# Design review: a minibinder for a cyclic nucleotide-binding domain protein

The target, a cyclic nucleotide-binding domain-containing protein from Verrucomicrobiota (possibly a single domain of it): MKLPNIFTDSSKIRSFEAGETIFKAGDPGTEMFIVHEGEVDITIHGKVVETVNEDHFFGELALIDEAPRSADAVARTACKLVPLNQREFTFLVDEIPFFALRVMKVLADRLRKADKVNF

The starting binder, a 64-residue design with two helices: SRALLEYDYKLHKIIFKDFNQIIDKILKKGNPSRGVEKTIILIRAIIKETRKGLLERLAVAAAQ

The two are predicted to dock like this:
């Protein structure tokens, strides 16, 4: 997934060391994160429920409301993340058609996984 | 060009119909988790935003 340079500039990138906590369940948050480099584990009650790889994203539910984070996000490897607030997300959806389709594919896959778990 | 926009709109319409079918299947089972509900809201918001943008571009092109 190729983002405009203003989103991948070094001043926008947030870097984390392996094992570093990005956010915890219960934290306030208003941004999602795209994994530009590395891997992130999403954990609930100490259990890894998803590993988010390069060119995927997490924390997107913060864009819907101001509810606290529902899970922990921990750098599995050293990683570089692109933070997006709601306005930046809307801009990318409007201007980059492949971004919108990629996000919808990831969300559809997440819905299919949730459907199987709730079966 | 207008022809490319019309083709792109038709392609997006087909893709979005498939997503609505997935969402309908999940809602038919009942009692989706709060995370699933929020994910559905986000998908619908994305669909609405991209369709609105394409329709607006098509309307502008038709008025030229």
């Amino acid at each position: 997934m190729k983002l405009p340079n203003i989103f991948t500039d070094s001043s926008k990138i947030r870097s984390f060391e392996a094992g570093e906590t990005i956010f915890k369940a219960g934290d306030p948050g208003t941004e999602m994160f795209i994994v530009h480099e590395g891997e992130v584990d999403i954990t609930i009650h100490g259990k890894v429920v998803e590993t988010v790889n390069e060119d995927h994203f997490f924390g997107e539910l913060a864009l819907i409301d101001e509810a606290p984070r529902s899970a922990d996000a921990v750098a599995r490897t050293a990683c570089k993340l692109v933070p997006l607030n709601q306005r930046e997300f809307t801009f990318l959806v409007d201007e980059i058609p492949f971004f919108a389709l990629r996000v919808m594919k990831v969300l559809a896959d997440r819905l299919r996984k949730a459907d199987k778990v709730n079966f | 060009s207008r022809a490319l926009l019309e083709y792109d709109y038709k392609l997006h319409k087909i893709i979005f119909k498939d997503f609505n079918q997935i969402i309908d299947k999940i809602l038919k089972k009942g009692n989706p988790s709060r995370g699933v509900e929020k994910t559905i809201i986000l998908i619908r918001a994305i669909i609405k935003e991209t369709r609105k943008g394409l329709l607006e571009r098509l309307a502008v092109a038709a008025a030229q």

The site is mostly helical, drawing on target residues from Glu60 to Ser70 and from Phe89 to Phe119, and it mixes nonpolar and charged side chains. Every binding outcome here comes from a computed assessment of a predicted structure, and nothing is measured. Each round edits the running best, initially the starting binder.

## The two binder helices

Round 1 makes F19W in helix 1 and T39S, I46Y and R57K in helix 2, and scores below the running best. Two edits add aromatic bulk, but neither this variant nor the start has a reliably modelled placement on the target, so contacts cannot explain the drop.

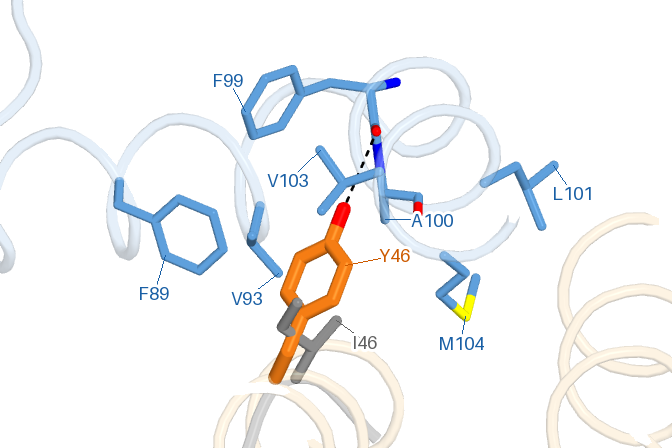
I46Y near target Phe89, Val103 and Met104, with the old side chain gray, the new one orange and target residues blue. These views use one predicted model apiece and draw its polar contacts as dashes; the description keeps to bonds found in a majority of the models.

Round 2 combines H12R, F16A, I47T and E49N, and predicted affinity falls. The binder gives up nonpolar surface at positions 16 and 47, though its placement is too uncertain to blame either.

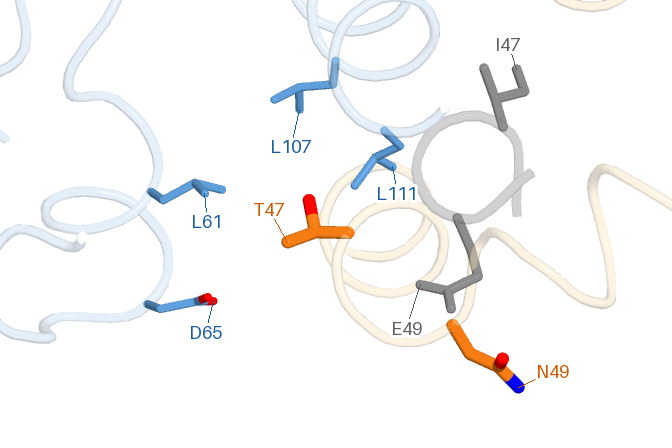
E49N and I47T, with the old binder laid onto the new pose, near target Leu61, Asp65, Leu107 and Leu111.

In round 3, H12V and I40Y are predicted to impair binding. Helix 1 receives a small branched side chain and helix 2 a large aromatic one, again without dependable contacts.

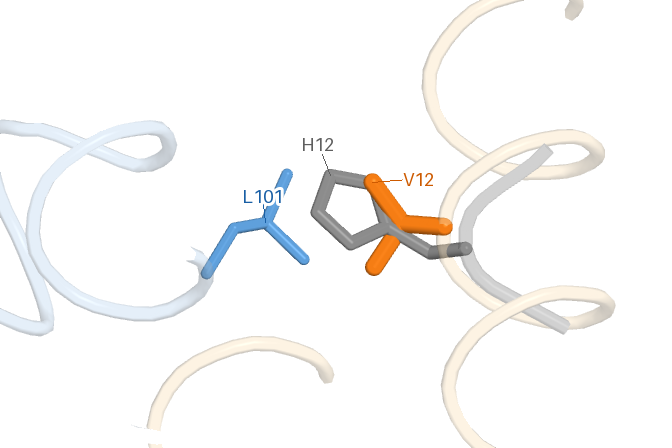
H12V beside target Leu101.

Round 4 pairs A45W with I46V and scores level with the running best, so neither is kept. The model does now settle on a placement: binder Trp45 lies against target Phe89, and binder Val46 meets target Phe89, Ala100 and Met104, matching nonpolar side chains to a nonpolar surface.

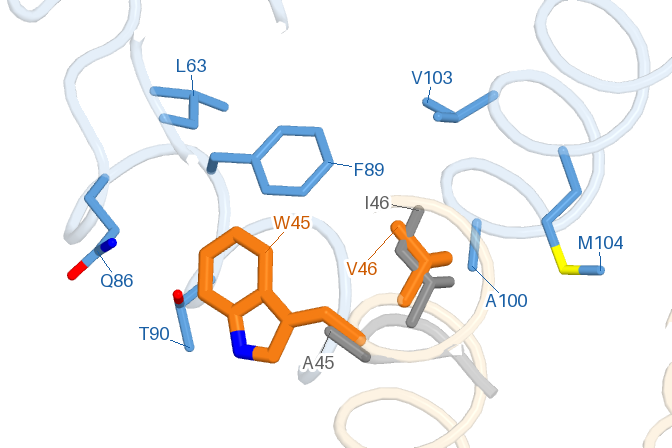
A45W and I46V near target Phe89, Ala100 and Met104.

With L42G, I46V and R57Q in round 5, predicted affinity falls. Glycine removes a side chain and tends to loosen a helix, a possible cause that the uncertain structure cannot confirm.

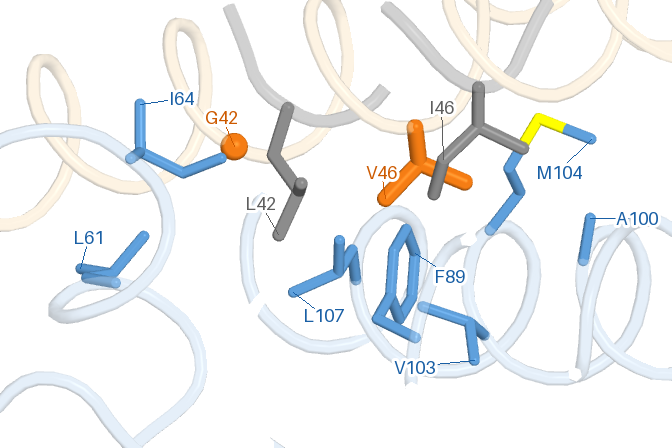
L42G and I46V near target Ile64, Phe89, Met104 and Leu107.

Round 6 tries F19M, K25H, K29N and T39F, and scores below the running best. Two positive charges leave helix 1 and a bulky ring enters helix 2, but there are no trustworthy contacts to interpret.

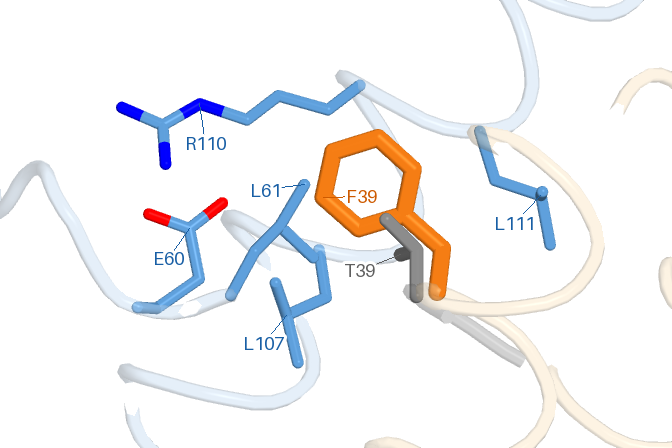
T39F near target Leu61, Leu107 and Leu111.

In round 7, F16Y, L42E, I43E and I46V are predicted to impair binding. Putting two acids at adjacent nonpolar positions could spoil a packing surface, although the binder's position remains unresolved.

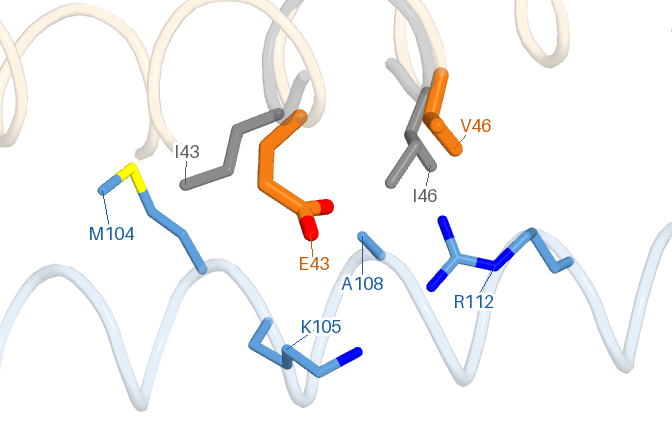
I43E and I46V, with the old binder laid onto the new pose, near target Met104, Lys105, Ala108 and Arg112.

Round 8 makes I15P, I46V, E49I and R57T, and predicted affinity is about unchanged. Proline usually disrupts a helix, but a tie between two poorly placed designs says little about tolerance. The start remains the running best.

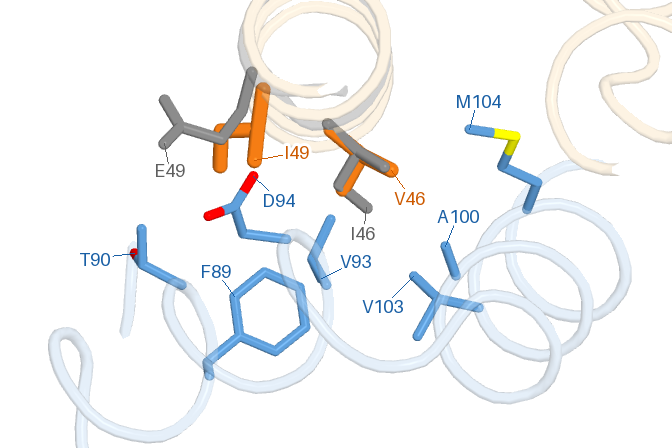
I46V and E49I near target Phe89, Val93, Asp94 and Met104.

## Helix 2 along target Ser70, Asp94 and Met104

Round 9 brings G35D and I43L, and predicted affinity rises sharply. Where the start had no dependable contacts, binder Asp35 rests against target Leu61 and hydrogen bonds to target Ser70, while binder Leu43 packs against target Met104, Leu107 and Ala108. Replacing glycine may steady the helix and add a polar anchor, and leucine may fit better than isoleucine, but their shares cannot be separated. Both edits are carried forward.

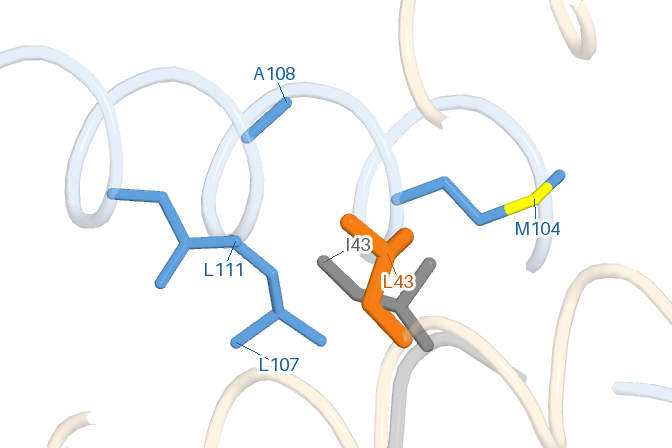
I43L among target Met104, Leu107, Ala108 and Leu111.

In round 10, I40V with E49L scores below the running best. Binder position 40 keeps its contact with target Leu111. Binder Glu49 sits near the like charge of target Asp94; leucine removes that repulsion but only grazes target Val93. Binder Lys29 also gains a hydrogen bond to the backbone of target Asp115, so the contacts do not readily explain the loss.

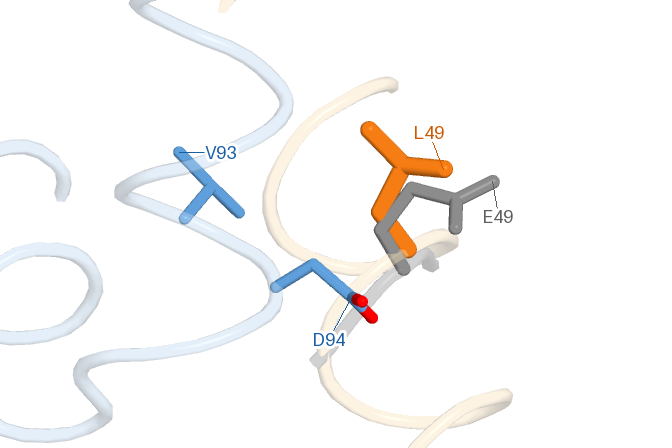
E49L beside target Val93 and Asp94.

Round 11 combines F16A, L43Q, A45W and E49R, and is predicted to improve binding. Binder Arg49 turns the repulsion with target Asp94 into a salt bridge. Binder Trp45 covers target Phe89, Thr90 and Val93, where alanine made no lasting contact. Binder Gln43 still lies against target Met104 and Leu107, and adds a hydrogen bond to that methionine's backbone.

On helix 1, Ala16 and Phe19 lose contact with target Met104, while binder His12 and Ile15 gain it. Charge pairing and wider packing plausibly help, though no edit is isolated. All four are kept.

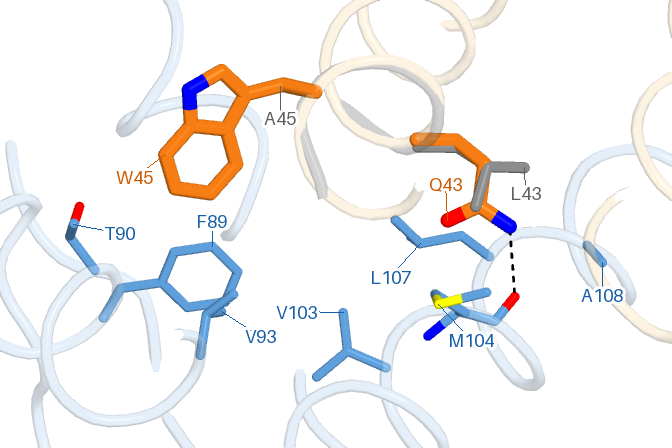
L43Q and A45W near target Phe89, Thr90, Val93, Met104 and Leu107.

With L42D and T50F in round 12, predicted affinity falls steeply. In the running best, binder Leu42 touches target Glu60, Ile64 and Leu107, and binder Thr50 touches target Ala100 and Met104; the variant can no longer be placed reliably. An acid in a largely nonpolar spot beside a glutamate is probably costly, and phenylalanine may be too large for position 50.

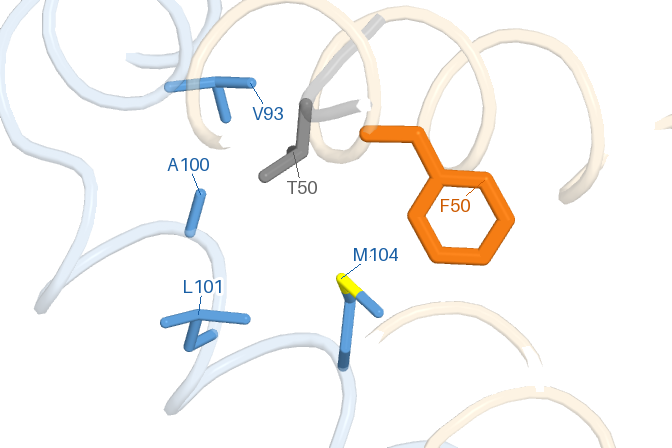
T50F, with the variant laid onto the earlier design's pose, near target Val93, Ala100, Leu101 and Met104.

## The target surface from Pro97 to Arg112

Round 13 makes D18W and R57Y, and scores far below the running best. Binder Asp18 forms a salt bridge with target Arg112, which tryptophan trades for packing on target Lys105, Ala108, Asp109 and Arg112. Binder Arg57 hydrogen bonds to the backbone of target Asp94 and leans on target Pro97, whereas tyrosine only brushes target Asp94 and Glu95. The added packing apparently cannot replace the lost polar links.

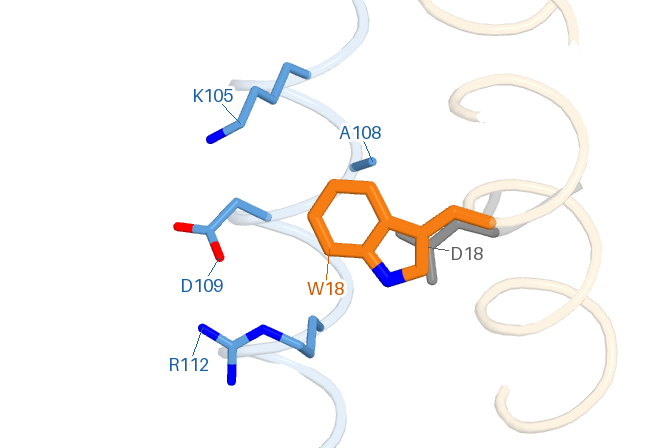
D18W near target Lys105, Ala108, Asp109 and Arg112.

In round 14, I15Y, D18W and Q43F are predicted to impair binding severely. The bridge to target Arg112 disappears again, and binder Phe43 keeps glutamine's packing without its hydrogen bond. Binder position 15 shifts from target Met104 and Lys105 to Leu101, and binder Ile47 and Thr50 also lose that methionine. A new salt bridge from binder Lys25 to target Asp115 does not compensate. D18W is suspect in both rounds, but is never tested alone.

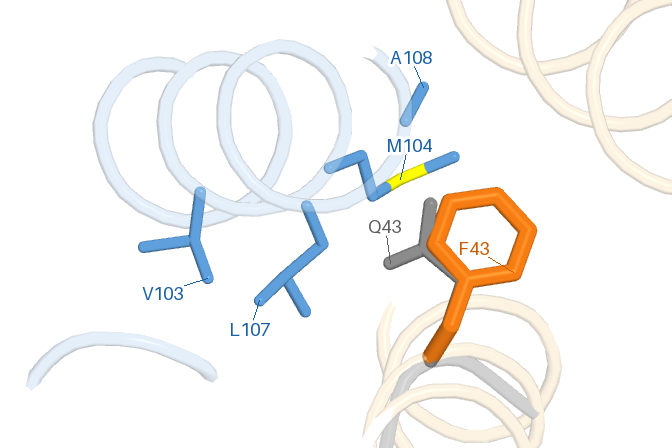
Q43F near target Val103, Met104, Leu107 and Ala108.

Round 15 tries D8Q, F19A and I46V, and predicted affinity rises. Binder Gln8 keeps target Leu101 and reaches target Pro97, and binder Leu11 and Ile15 join it on that leucine. Binder Ala19 gives up phenylalanine's contact with target Leu111, while Val46 retains isoleucine's target partners, Phe89, Val103 and Met104. Less charge and bulk may let helix 1 settle better. All three edits are kept, though earlier sets containing I46V bring no gain.

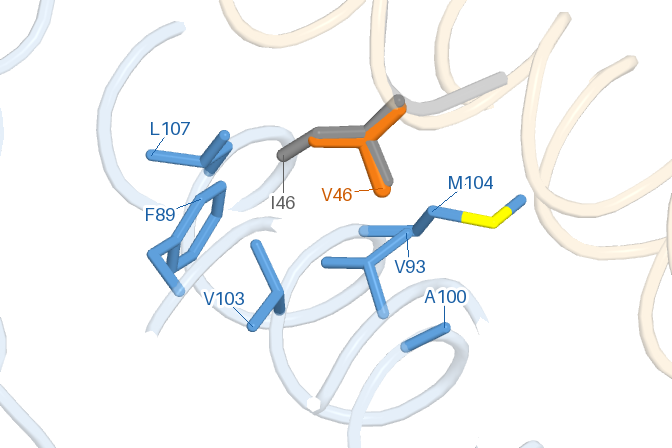
I46V among target Phe89, Val103 and Met104.

## Helix 1 and the edge at target Asp115

In round 16, H12Y and I26V leave predicted affinity about where it was, and are not kept. Binder Tyr12 meets target Leu101 and Met104 just as histidine does. The shorter binder Val26 loses target Leu111 but holds Asp115, where new contacts from binder Lys29 may offset the loss.

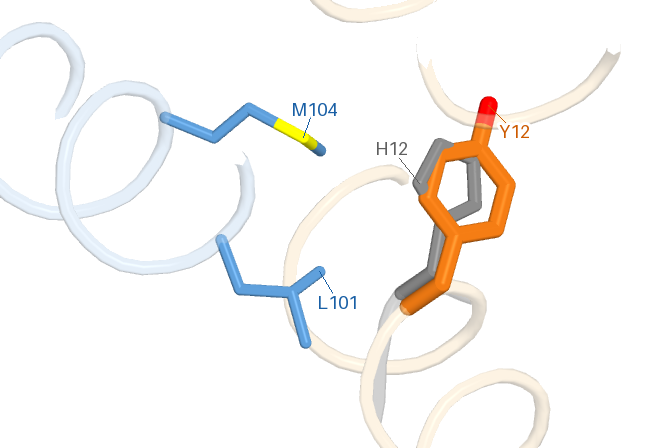
H12Y beside target Leu101 and Met104.

Round 17 pairs I26V with I41Y and scores on a par with the running best, which stands. Binder Val26 again loses target Leu111, while binder Tyr41 packs against target Ile64, which isoleucine scarcely reaches. Gains and losses appear to balance.

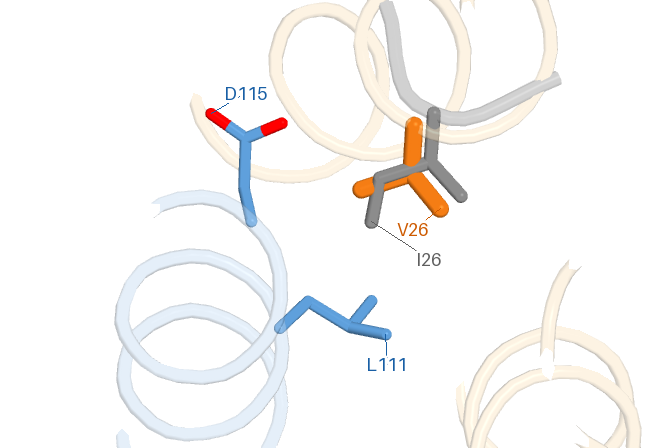
I26V beside target Leu111 and Asp115.

With L11E, K25R and V36T in round 18, predicted binding is essentially unchanged, and none is adopted. Binder Glu11 stays on target Leu101 and adds a salt bridge to target Lys105. Binder Arg25 preserves lysine's bridge to target Asp115 but loses its packing there and on target Phe119. Either residue at binder position 36 only skims target Leu111 and Ala114.

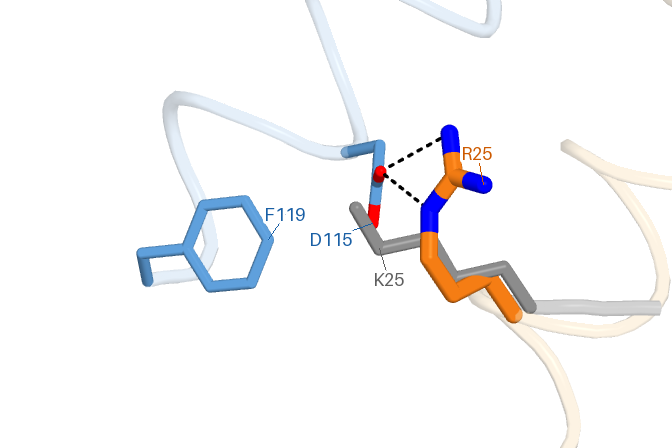
K25R beside target Asp115 and Phe119.

## The whole interface

The overall best design comes from round 15: SRALLEYQYKLHKIIAKDANQIIDKILKKGNPSRDVEKTIILQRWVIKRTRKGLLERLAVAAAQ

It differs from the start by D8Q, F16A, F19A, G35D, I43Q, A45W, I46V and E49R, scores far above it, and has a confidently predicted interface.

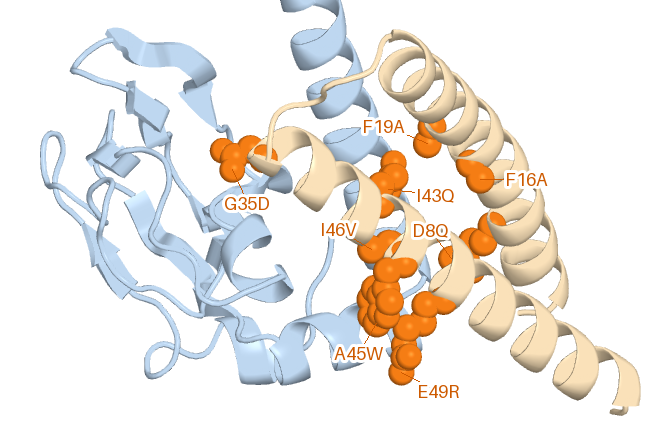
The whole complex, with the target pale blue, the binder pale orange and side chains that differ from the start as orange spheres.

The predictions favor a largely nonpolar center. On binder helix 2, that means leucine at 42, a broad aromatic at 45 and compact side chains at 46 and 50, together covering target Phe89, Val93, Met104 and Leu107. Position 43 suits leucine or glutamine, the latter adding a backbone hydrogen bond. On helix 1, positions 8, 11, 12 and 15 cover target Leu101 and Met104, isoleucines at 22, 23 and 26 meet target Leu111, and alanine suffices at 16 and 19.

Around that center, the predictions favor complementary polar partners: binder Asp18 for target Arg112, Asp35 for target Ser70, Arg49 and Arg57 for target Asp94 and Glu95, Lys25 and Lys29 for target Asp115, and the never-edited Arg34 and Lys38 for target Asp65. They disfavor designs with an acid or glycine at 42, phenylalanine at 50, or aromatics replacing the polar links at 18, 43 and 57. Since every round changes several residues, each preference is an inference from combined edits.